Q: How does a binder cover a greasy helical surface while accommodating the charged arginines beside it? That is the problem at this site on a TIGR02265 family protein from Archangium.

The target sequence is MTGDKLVYAGTVEALFLKALENRITPACRLRLREAGLDLEQKLTPTYTLEQWKQFLRIAAGHIYAGMPAEAAYYSLGERFIDGYFSTLFGRALLGMARLLGPRRALTQARLCFRTSTNCSEVRIVERGQSELEFWLTDIGADQPTFVAGALARAAELAGGQRVAVVPEGFDGQSATYHVRWSEQSDAAVSPELAARGSAAAQASTRPPA

The starting minibinder is MLSEKSKDRLIEAFEEFFDSFQELRFAFYAEGVDEDDIEEIMEKAVKKFLKSVDKIEREDEADEDDDEDD

Predicted complex (target, then binder):
């Protein structure tokens, strides 16, 4: 049934009530309310896909102001997955994903899309032990990097290392996503190097004493 | 690391849980059932699924340990 393209309340909850709650300013909240999302009221059961696109556009512009659109949407995709796995259902799914590993966990993404919209279609091709290809339509975003960020974060949470997701062929509704990662403790990604990188990045942003 | 058979079992358990959980979520959002009335039932469903996950993991480890002891 494809009359109206709809996004379910759980999708909106994951992003706007779980992940972004503490980052939504009064100005952003007003813009979302004008677009049809009143975060001070119980969510409606569904929103149109066009409303959802507008909610993402507003969030990208207000929360990630100053970022290029591609990067802002990528960040929103990552936050959406964080919010999704913080729900009661999502925590159970995360436990399973960690046991399955990235390859098997990501192939379960079709069920997650069924909980998110009534209209998105996904096709998954396994290209190797550490490589999947996703084709997705009705992606619900003006930038394909929203889904790229979501897939990247999901793979990371399932145990993938150095995850890369490259979108291709975005036509405004559909895109192909090439997802690659490392599953094993690779000498190229050592905990000491990662810890030193984080410390150096924080030191460069800390004010002098 | 789970064997491929244990991963298959885990996916089957998840699909059963998913169907049940979707029915409860739909009742919450679409039919207006009060959130507090459903939340306890949803928590029980999640706990039951997580017990299945633990069981599958223990049985997978037991198979591995038996092989190592030989």
């Amino acid at each position: 049934m494809t009359g109206d393209k709809l996004v379910y309340a759980g999708t909106v909850e994951a992003l706007f009530l779980k992940a972004l709650e503490n980052r939504i300013t009064p100005a952003c909240r007003l813009r979302l309310r004008e677009a049809g999302l009143d975060l001070e009221q119980k969510l409606t059961p569904t929103y149109t896909l066009e409303q959802w696109k507008q909610f993402l556009r507003i969030a990208a512009g207000h929360i990630y102001a100053g970022m290029p659109a591609e990067a802002a949407y990528y960040s929103l995709g990552e936050r959406f997955i964080d919010g999704y796995f913080s729900t009661l259902f999502g925590r159970a799914l995360l436990g399973m994903a960690r046991l399955l590993g990235p390859r098997r966990a990501l192939t379960q993404a079709r069920l997650c899309f069924r909980t998110s919209t009534n209209c998105s279609e996904v096709r998954i091709v396994e290209r190797g032990q550490s490589e999947l290809e996703f084709w997705l339509t009705d992606i619900g975003a003006d930038q394909p990097t929203f889904v790229a960020g979501a897939l990247a974060r999901a793979a990371e949470l399932a145990g993938g290392q150095r995850v890369a997701v490259v979108p291709e062929g975005f036509d405004g509704q559909s895109a192909t996503y090439h997802v690659r990662w490392s599953e094993q403790s690779d000498a190229a990604v050592s905990p000491e190097l990662a810890a030193r990188g984080s410390a150096a990045a924080q030191a460069s942003t800390r004010p002098p004493a | 690391m789970l064997s491929e058979k244990s991963k298959d079992r885990l996916i089957e358990a998840f699909e059963e849980f998913f169907d049940s959980f979707q029915e409860l979520r739909f009742a919450f959002y679409a039919e207006g059932v009060d959130e507090d009335d459903i939340e306890e039932i949803m928590e029980k469903a999640v706990k039951k699924f997580l017990k299945s996950v633990d069981k599958i993991e223990r049985e997978d480890e037991a198979d591995e340990d038996d092989d190592e002891d030989d």

A: The binder brings two helices to it, the first making most of the contacts. Nothing here comes from an assay; every structure and every effect on binding is a model's prediction. Each mutant is compared with the parent, the best design so far.

Q: Do E4D, F14N and Y29R together weaken or strengthen binding?

A: They weaken it greatly, the model predicts. The binder's Phe14 rests against the target's Phe89, Leu93, Met96 and Leu111. Asn14 keeps only Met96 of these and hydrogen bonds to Gln108. Asp4 holds the salt bridge to target Arg104 but loses Arg103, and Arg29 gives up target Pro45. Uncovering greasy surface probably hurts, though the mutations can't be judged separately.

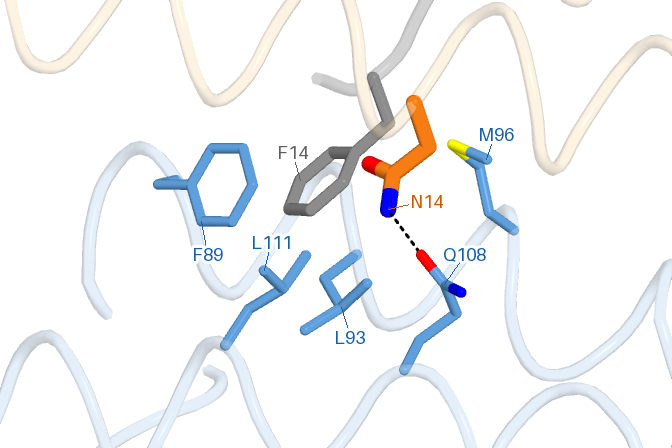
F14N near target Phe89, Leu93, Met96, Gln108 and Leu111, with the old side chain gray, the new one orange and target residues blue. Throughout, dashed lines are the polar contacts of just the one model drawn; the text counts only contacts that most of the models share.

Q: Suppose I say E68S would impair recognition of the target. True?

A: Not true; predicted recognition stays about steady. Near the binder's C-terminus, neither glutamate nor serine makes lasting contact with the target.

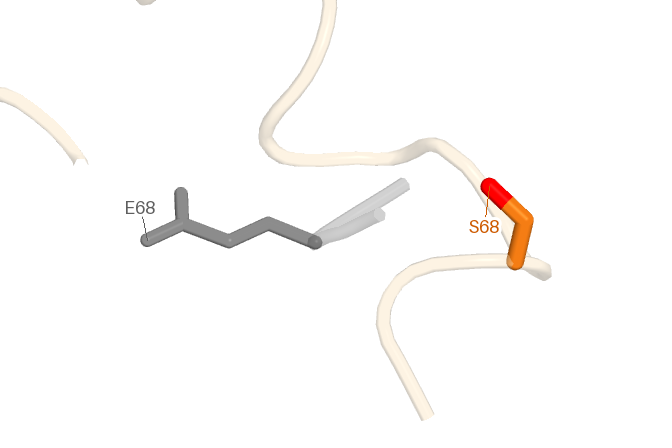
E68S, with no target residue close enough to draw.

Q: If a mutant with K7R, F14Y and E43Q were made, would it lose grip?

A: Yes, its modelled grip would loosen sharply. The binder shifts, and Tyr14 lies against target Ala92, Gly95, Met96 and Leu99. Arg7 hydrogen bonds to the backbone of target Leu99 instead of Leu100, and Gln43 only grazes Leu88. Binder Glu4 and Asp8 lose their salt bridges to Arg104. The added hydroxyl may suit the greasy patch poorly, but it isn't tested alone.

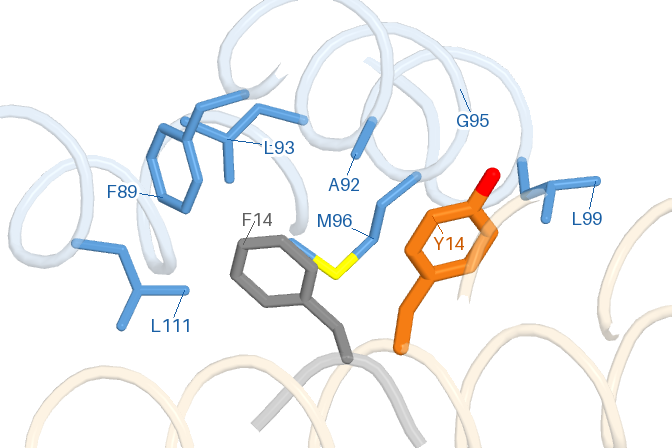
F14Y among target Phe89, Ala92, Leu93, Gly95, Met96, Leu99 and Leu111.

Q: Does binding get worse or better with Y29L?

A: Most likely neither, by the prediction. The binder's Tyr29 touches Pro45 in a target loop. Leucine drops that contact, which seems to be worth little.

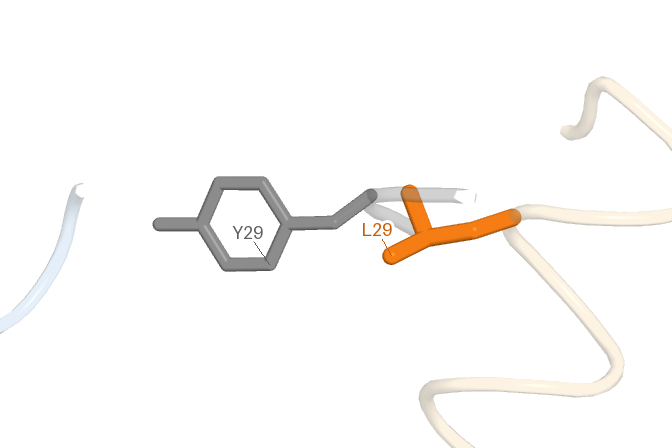
Y29L, with no target residue near enough to show.

Q: Does L10H weaken or strengthen binding?

A: It weakens predicted binding severely. Leu10, on the binder's first helix, nestles against target Met96, Leu99 and Leu100. With histidine, the model can't place the binder reliably. A polar ring is presumably a poor match for those nonpolar side chains.

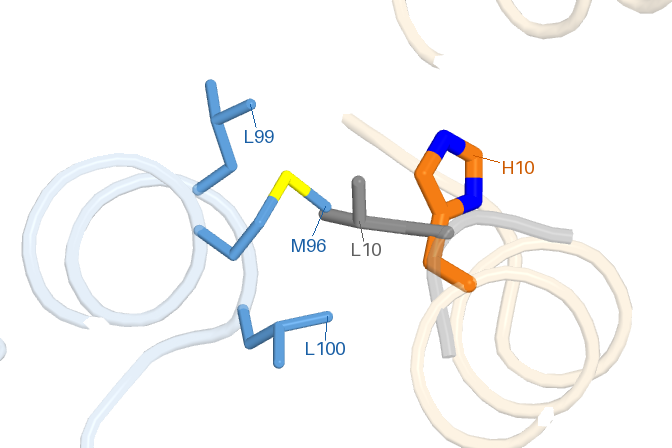
L10H beside target Met96, Leu99 and Leu100.

Q: F18Y would impair recognition. Is that true?

A: No, computed recognition holds about level. The binder's Tyr18 meets target Phe89, Leu111 and Thr115 just as phenylalanine does, so there appears to be room for a hydroxyl.

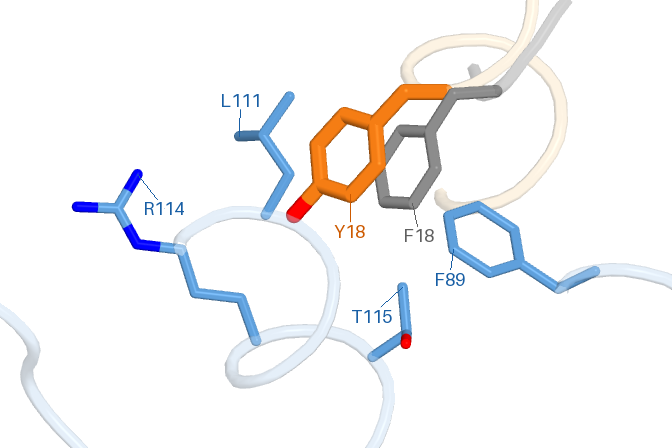
F18Y with target Phe89, Leu111, Arg114 and Thr115.

Q: Would the L10K mutant lose its grip?

A: Yes, the predicted grip loosens drastically, and again no dependable bound arrangement emerges. Lysine would bring a charge to target Met96, Leu99 and Leu100, where shedding its water is probably costly.

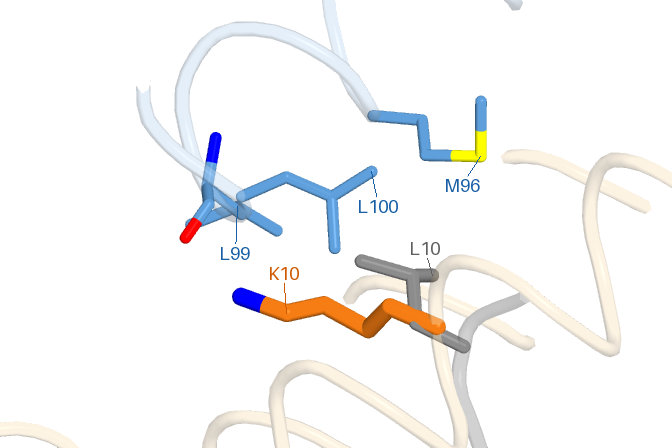
L10K laid onto the parent's pose, beside target Met96, Leu99 and Leu100.

Q: Can you tell me whether Y29H makes binding worse or better?

A: Neither is expected. Like leucine, histidine lets go of target Pro45 with little consequence.

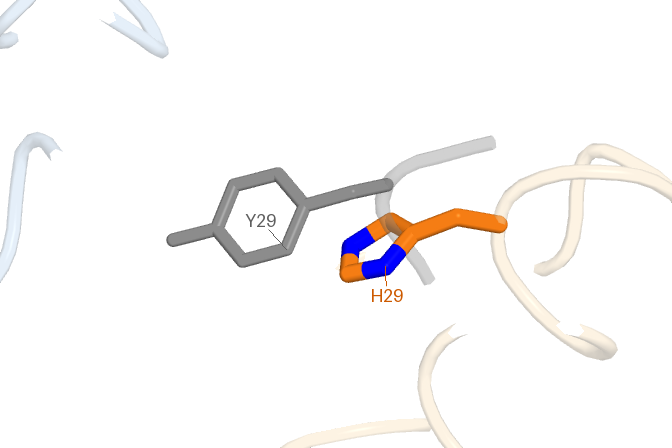
Y29H, with no target residue within drawing range.

Q: Does L10A weaken or strengthen binding?

A: It weakens it in the model, plainly but less than histidine or lysine does. Alanine just brushes target Met96 and no longer reaches Leu99 or Leu100. This position seems to need bulk as well as nonpolar character.

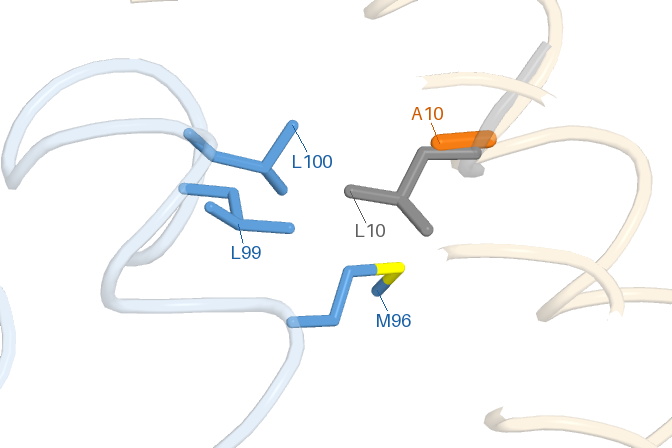
L10A facing target Met96, Leu99 and Leu100.

Q: Is it true that A13V, F21K and R25N together would impair recognition?

A: Not true; predicted recognition improves, and this mutant becomes the parent. The binder's Arg25 only skims target Thr115, whereas Asn25 hydrogen bonds to its backbone and lies against Tyr8. Lys21 keeps phenylalanine's contact with target Phe89 and adds Thr115, plausibly through its long carbon chain. Position 13 stays off the target.

Elsewhere, binder Phe14 trades Phe89 for Gln108, Glu15 gains Leu111 and Phe17 gains Leu93, while Lys7 loses its hydrogen bond to Leu100 and Ile11 parts from that residue. The new bond from Asn25 may help, but the credit belongs to the set.

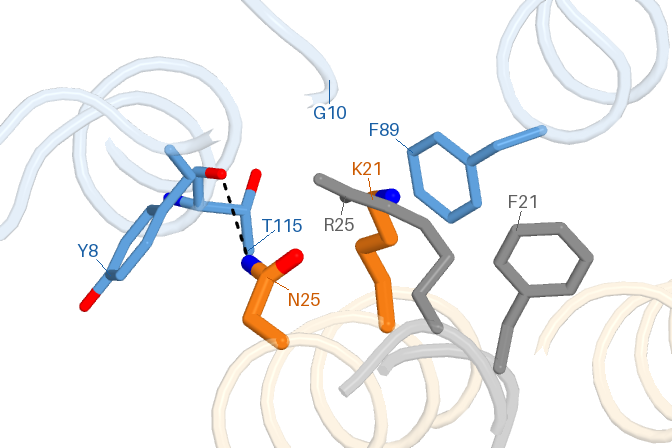
F21K and R25N near target Tyr8, Gly10, Phe89 and Thr115.

Q: If F14M were added, would the binder lose grip?

A: No, its computed grip would tighten, so this is the new parent. Met14 keeps target Met96, Gln108 and Leu111 and gives up Leu93, while binder Ile11 regains Leu100. Methionine is nonpolar and flexible, so it may let the helix settle better than a rigid ring does. It also lacks the polar ends of the asparagine and tyrosine tried here.

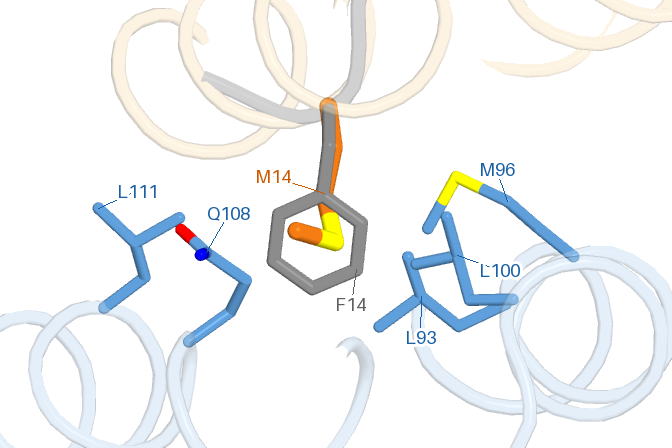
F14M among target Leu93, Met96, Leu100, Gln108 and Leu111.

Q: Is binding worse or better with Q22E, E43K and E57L?

A: Most likely neither, according to the model. The binder's Gln22 hydrogen bonds to the backbone of target Arg114 and touches Thr115; Glu22 exchanges these for a salt bridge and side-chain contact with Arg114. Lys43 still meets target Leu88, and Leu57 still meets Leu99, though binder Leu50 leaves Ala92. Gains and losses may cancel, and the parent stays.

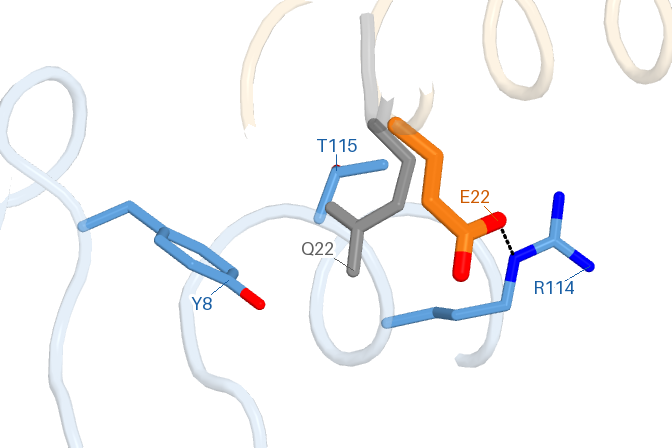
Q22E near target Tyr8, Arg114 and Thr115.

Q: Does E57L alone weaken or strengthen binding?

A: Neither; predicted binding is about steady. Glutamate and leucine both reach target Leu99 from the binder's second helix, and the greasier partner brings no evident benefit.

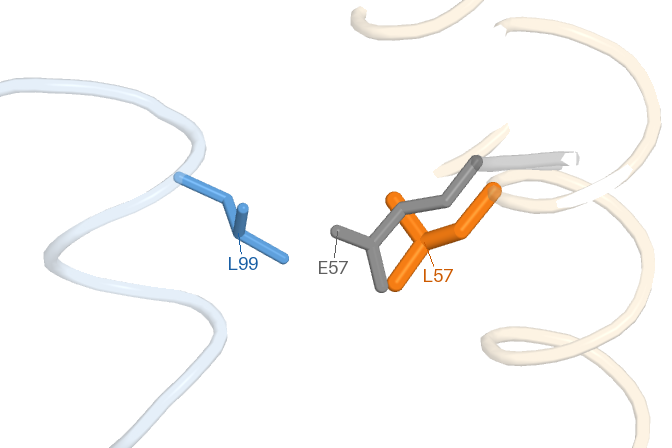
E57L next to target Leu99.

Q: F18H, F28Q and D65A together would impair recognition. True?

A: True, the model expects it to suffer. The binder's His18 retains target Phe89, Leu93, Leu111 and Thr115 but loses Cys112. Gln28 abandons phenylalanine's contact with target Pro45 and only grazes Lys42. Position 65 is off the interface either way. Tyrosine is tolerated at 18 in the starting design, so histidine's smaller, more polar ring may be the trouble, but so may the loss of Phe28.

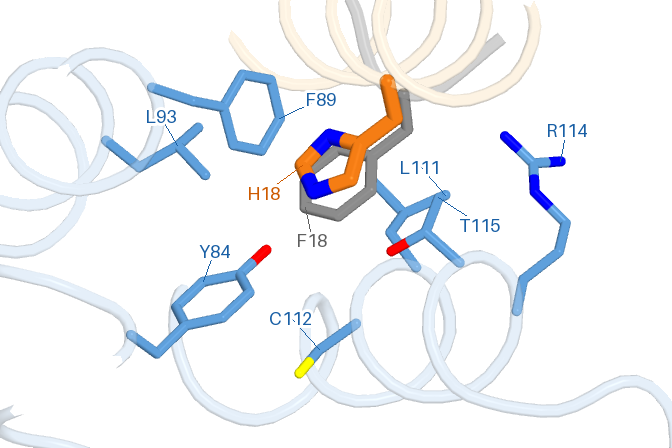
F18H amid target Tyr84, Phe89, Leu93, Leu111, Cys112, Arg114 and Thr115.

Q: Would a mutant carrying E4D, F17L and K21M lose grip?

A: Yes, its predicted grip would loosen. The binder's Phe17 spans target Phe89, Ala92 and Leu93, while Leu17 reaches only Phe89. Met21 matches lysine's contacts, and Asp4 still pairs with target Arg104, although binder Lys7 now sits close to that like charge. Lost coverage and repulsion could both contribute.

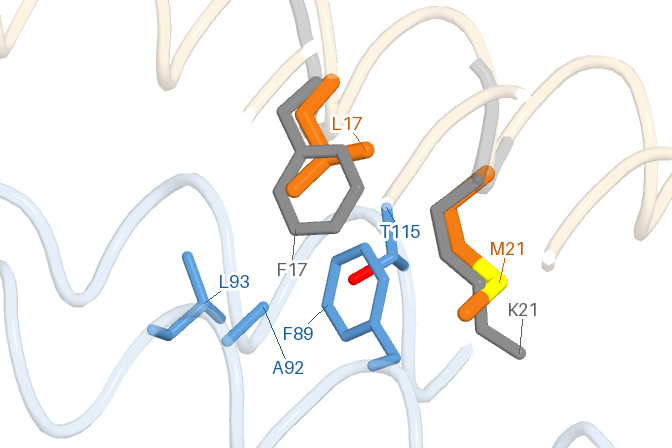
F17L and K21M beside target Phe89, Ala92, Leu93 and Thr115.

Q: With L50A, does binding get worse or better?

A: Most likely neither, in the prediction. Alanine loses leucine's contact with target Ala92, perhaps cheaply because binder Phe17, Val46 and Phe49 also border that residue in the parent.

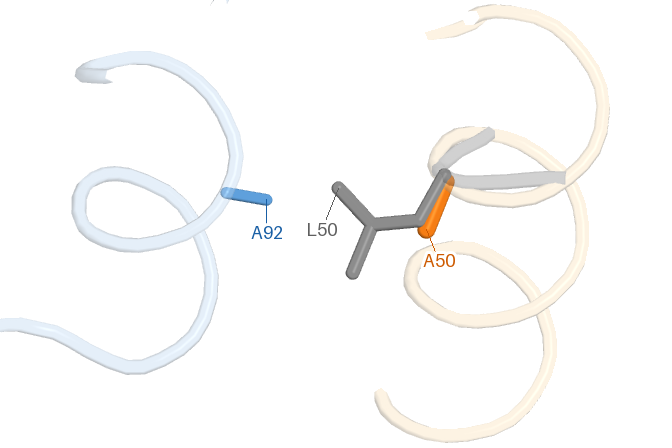
L50A opposite target Ala92.

Q: Which design is best overall?

A: The one carrying A13V, F14M, F21K and R25N. It is predicted to bind far better than the start, with a confidently modelled interface.

Its sequence is MLSEKSKDRLIEVMEEFFDSKQELNFAFYAEGVDEDDIEEIMEKAVKKFLKSVDKIEREDEADEDDDEDD

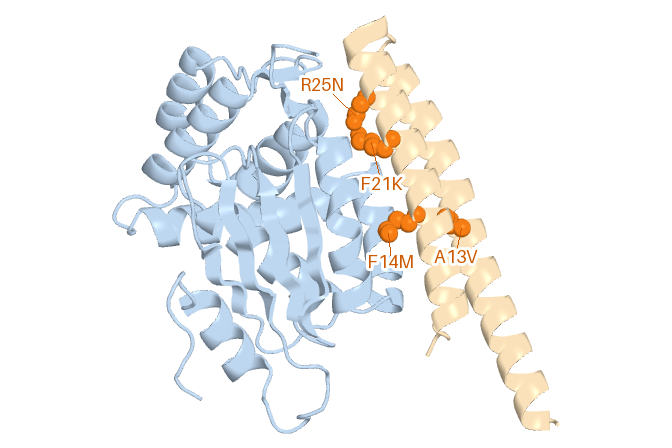
The final complex, with the target pale blue, the binder pale orange and side chains that differ from the start as orange spheres.

Q: What does this target want from a binder?

A: The predictions favor a nonpolar stripe along the first helix. Position 10 wants a leucine-sized side chain against target Met96, Leu99 and Leu100; histidine, lysine and alanine all fare worse. Position 14 prefers methionine to phenylalanine, and 18 accepts phenylalanine or tyrosine. On the weaker evidence of combined mutations, the model disfavors polar groups at 14, leucine at 17, histidine at 18 and glutamine at 28, and favors Val13, Lys21 and Asn25 as a set.

Around that stripe, the best design pairs Glu4 and Asp8 with target Arg104, Glu15 with Arg110, and Asp19 with Arg114. Both mutants with the shorter Asp4 bring binder Lys7 near Arg104, so that swap deserves caution. Binder positions 29, 50, 57 and 68 tolerate the changes tried and look like the safest places to vary.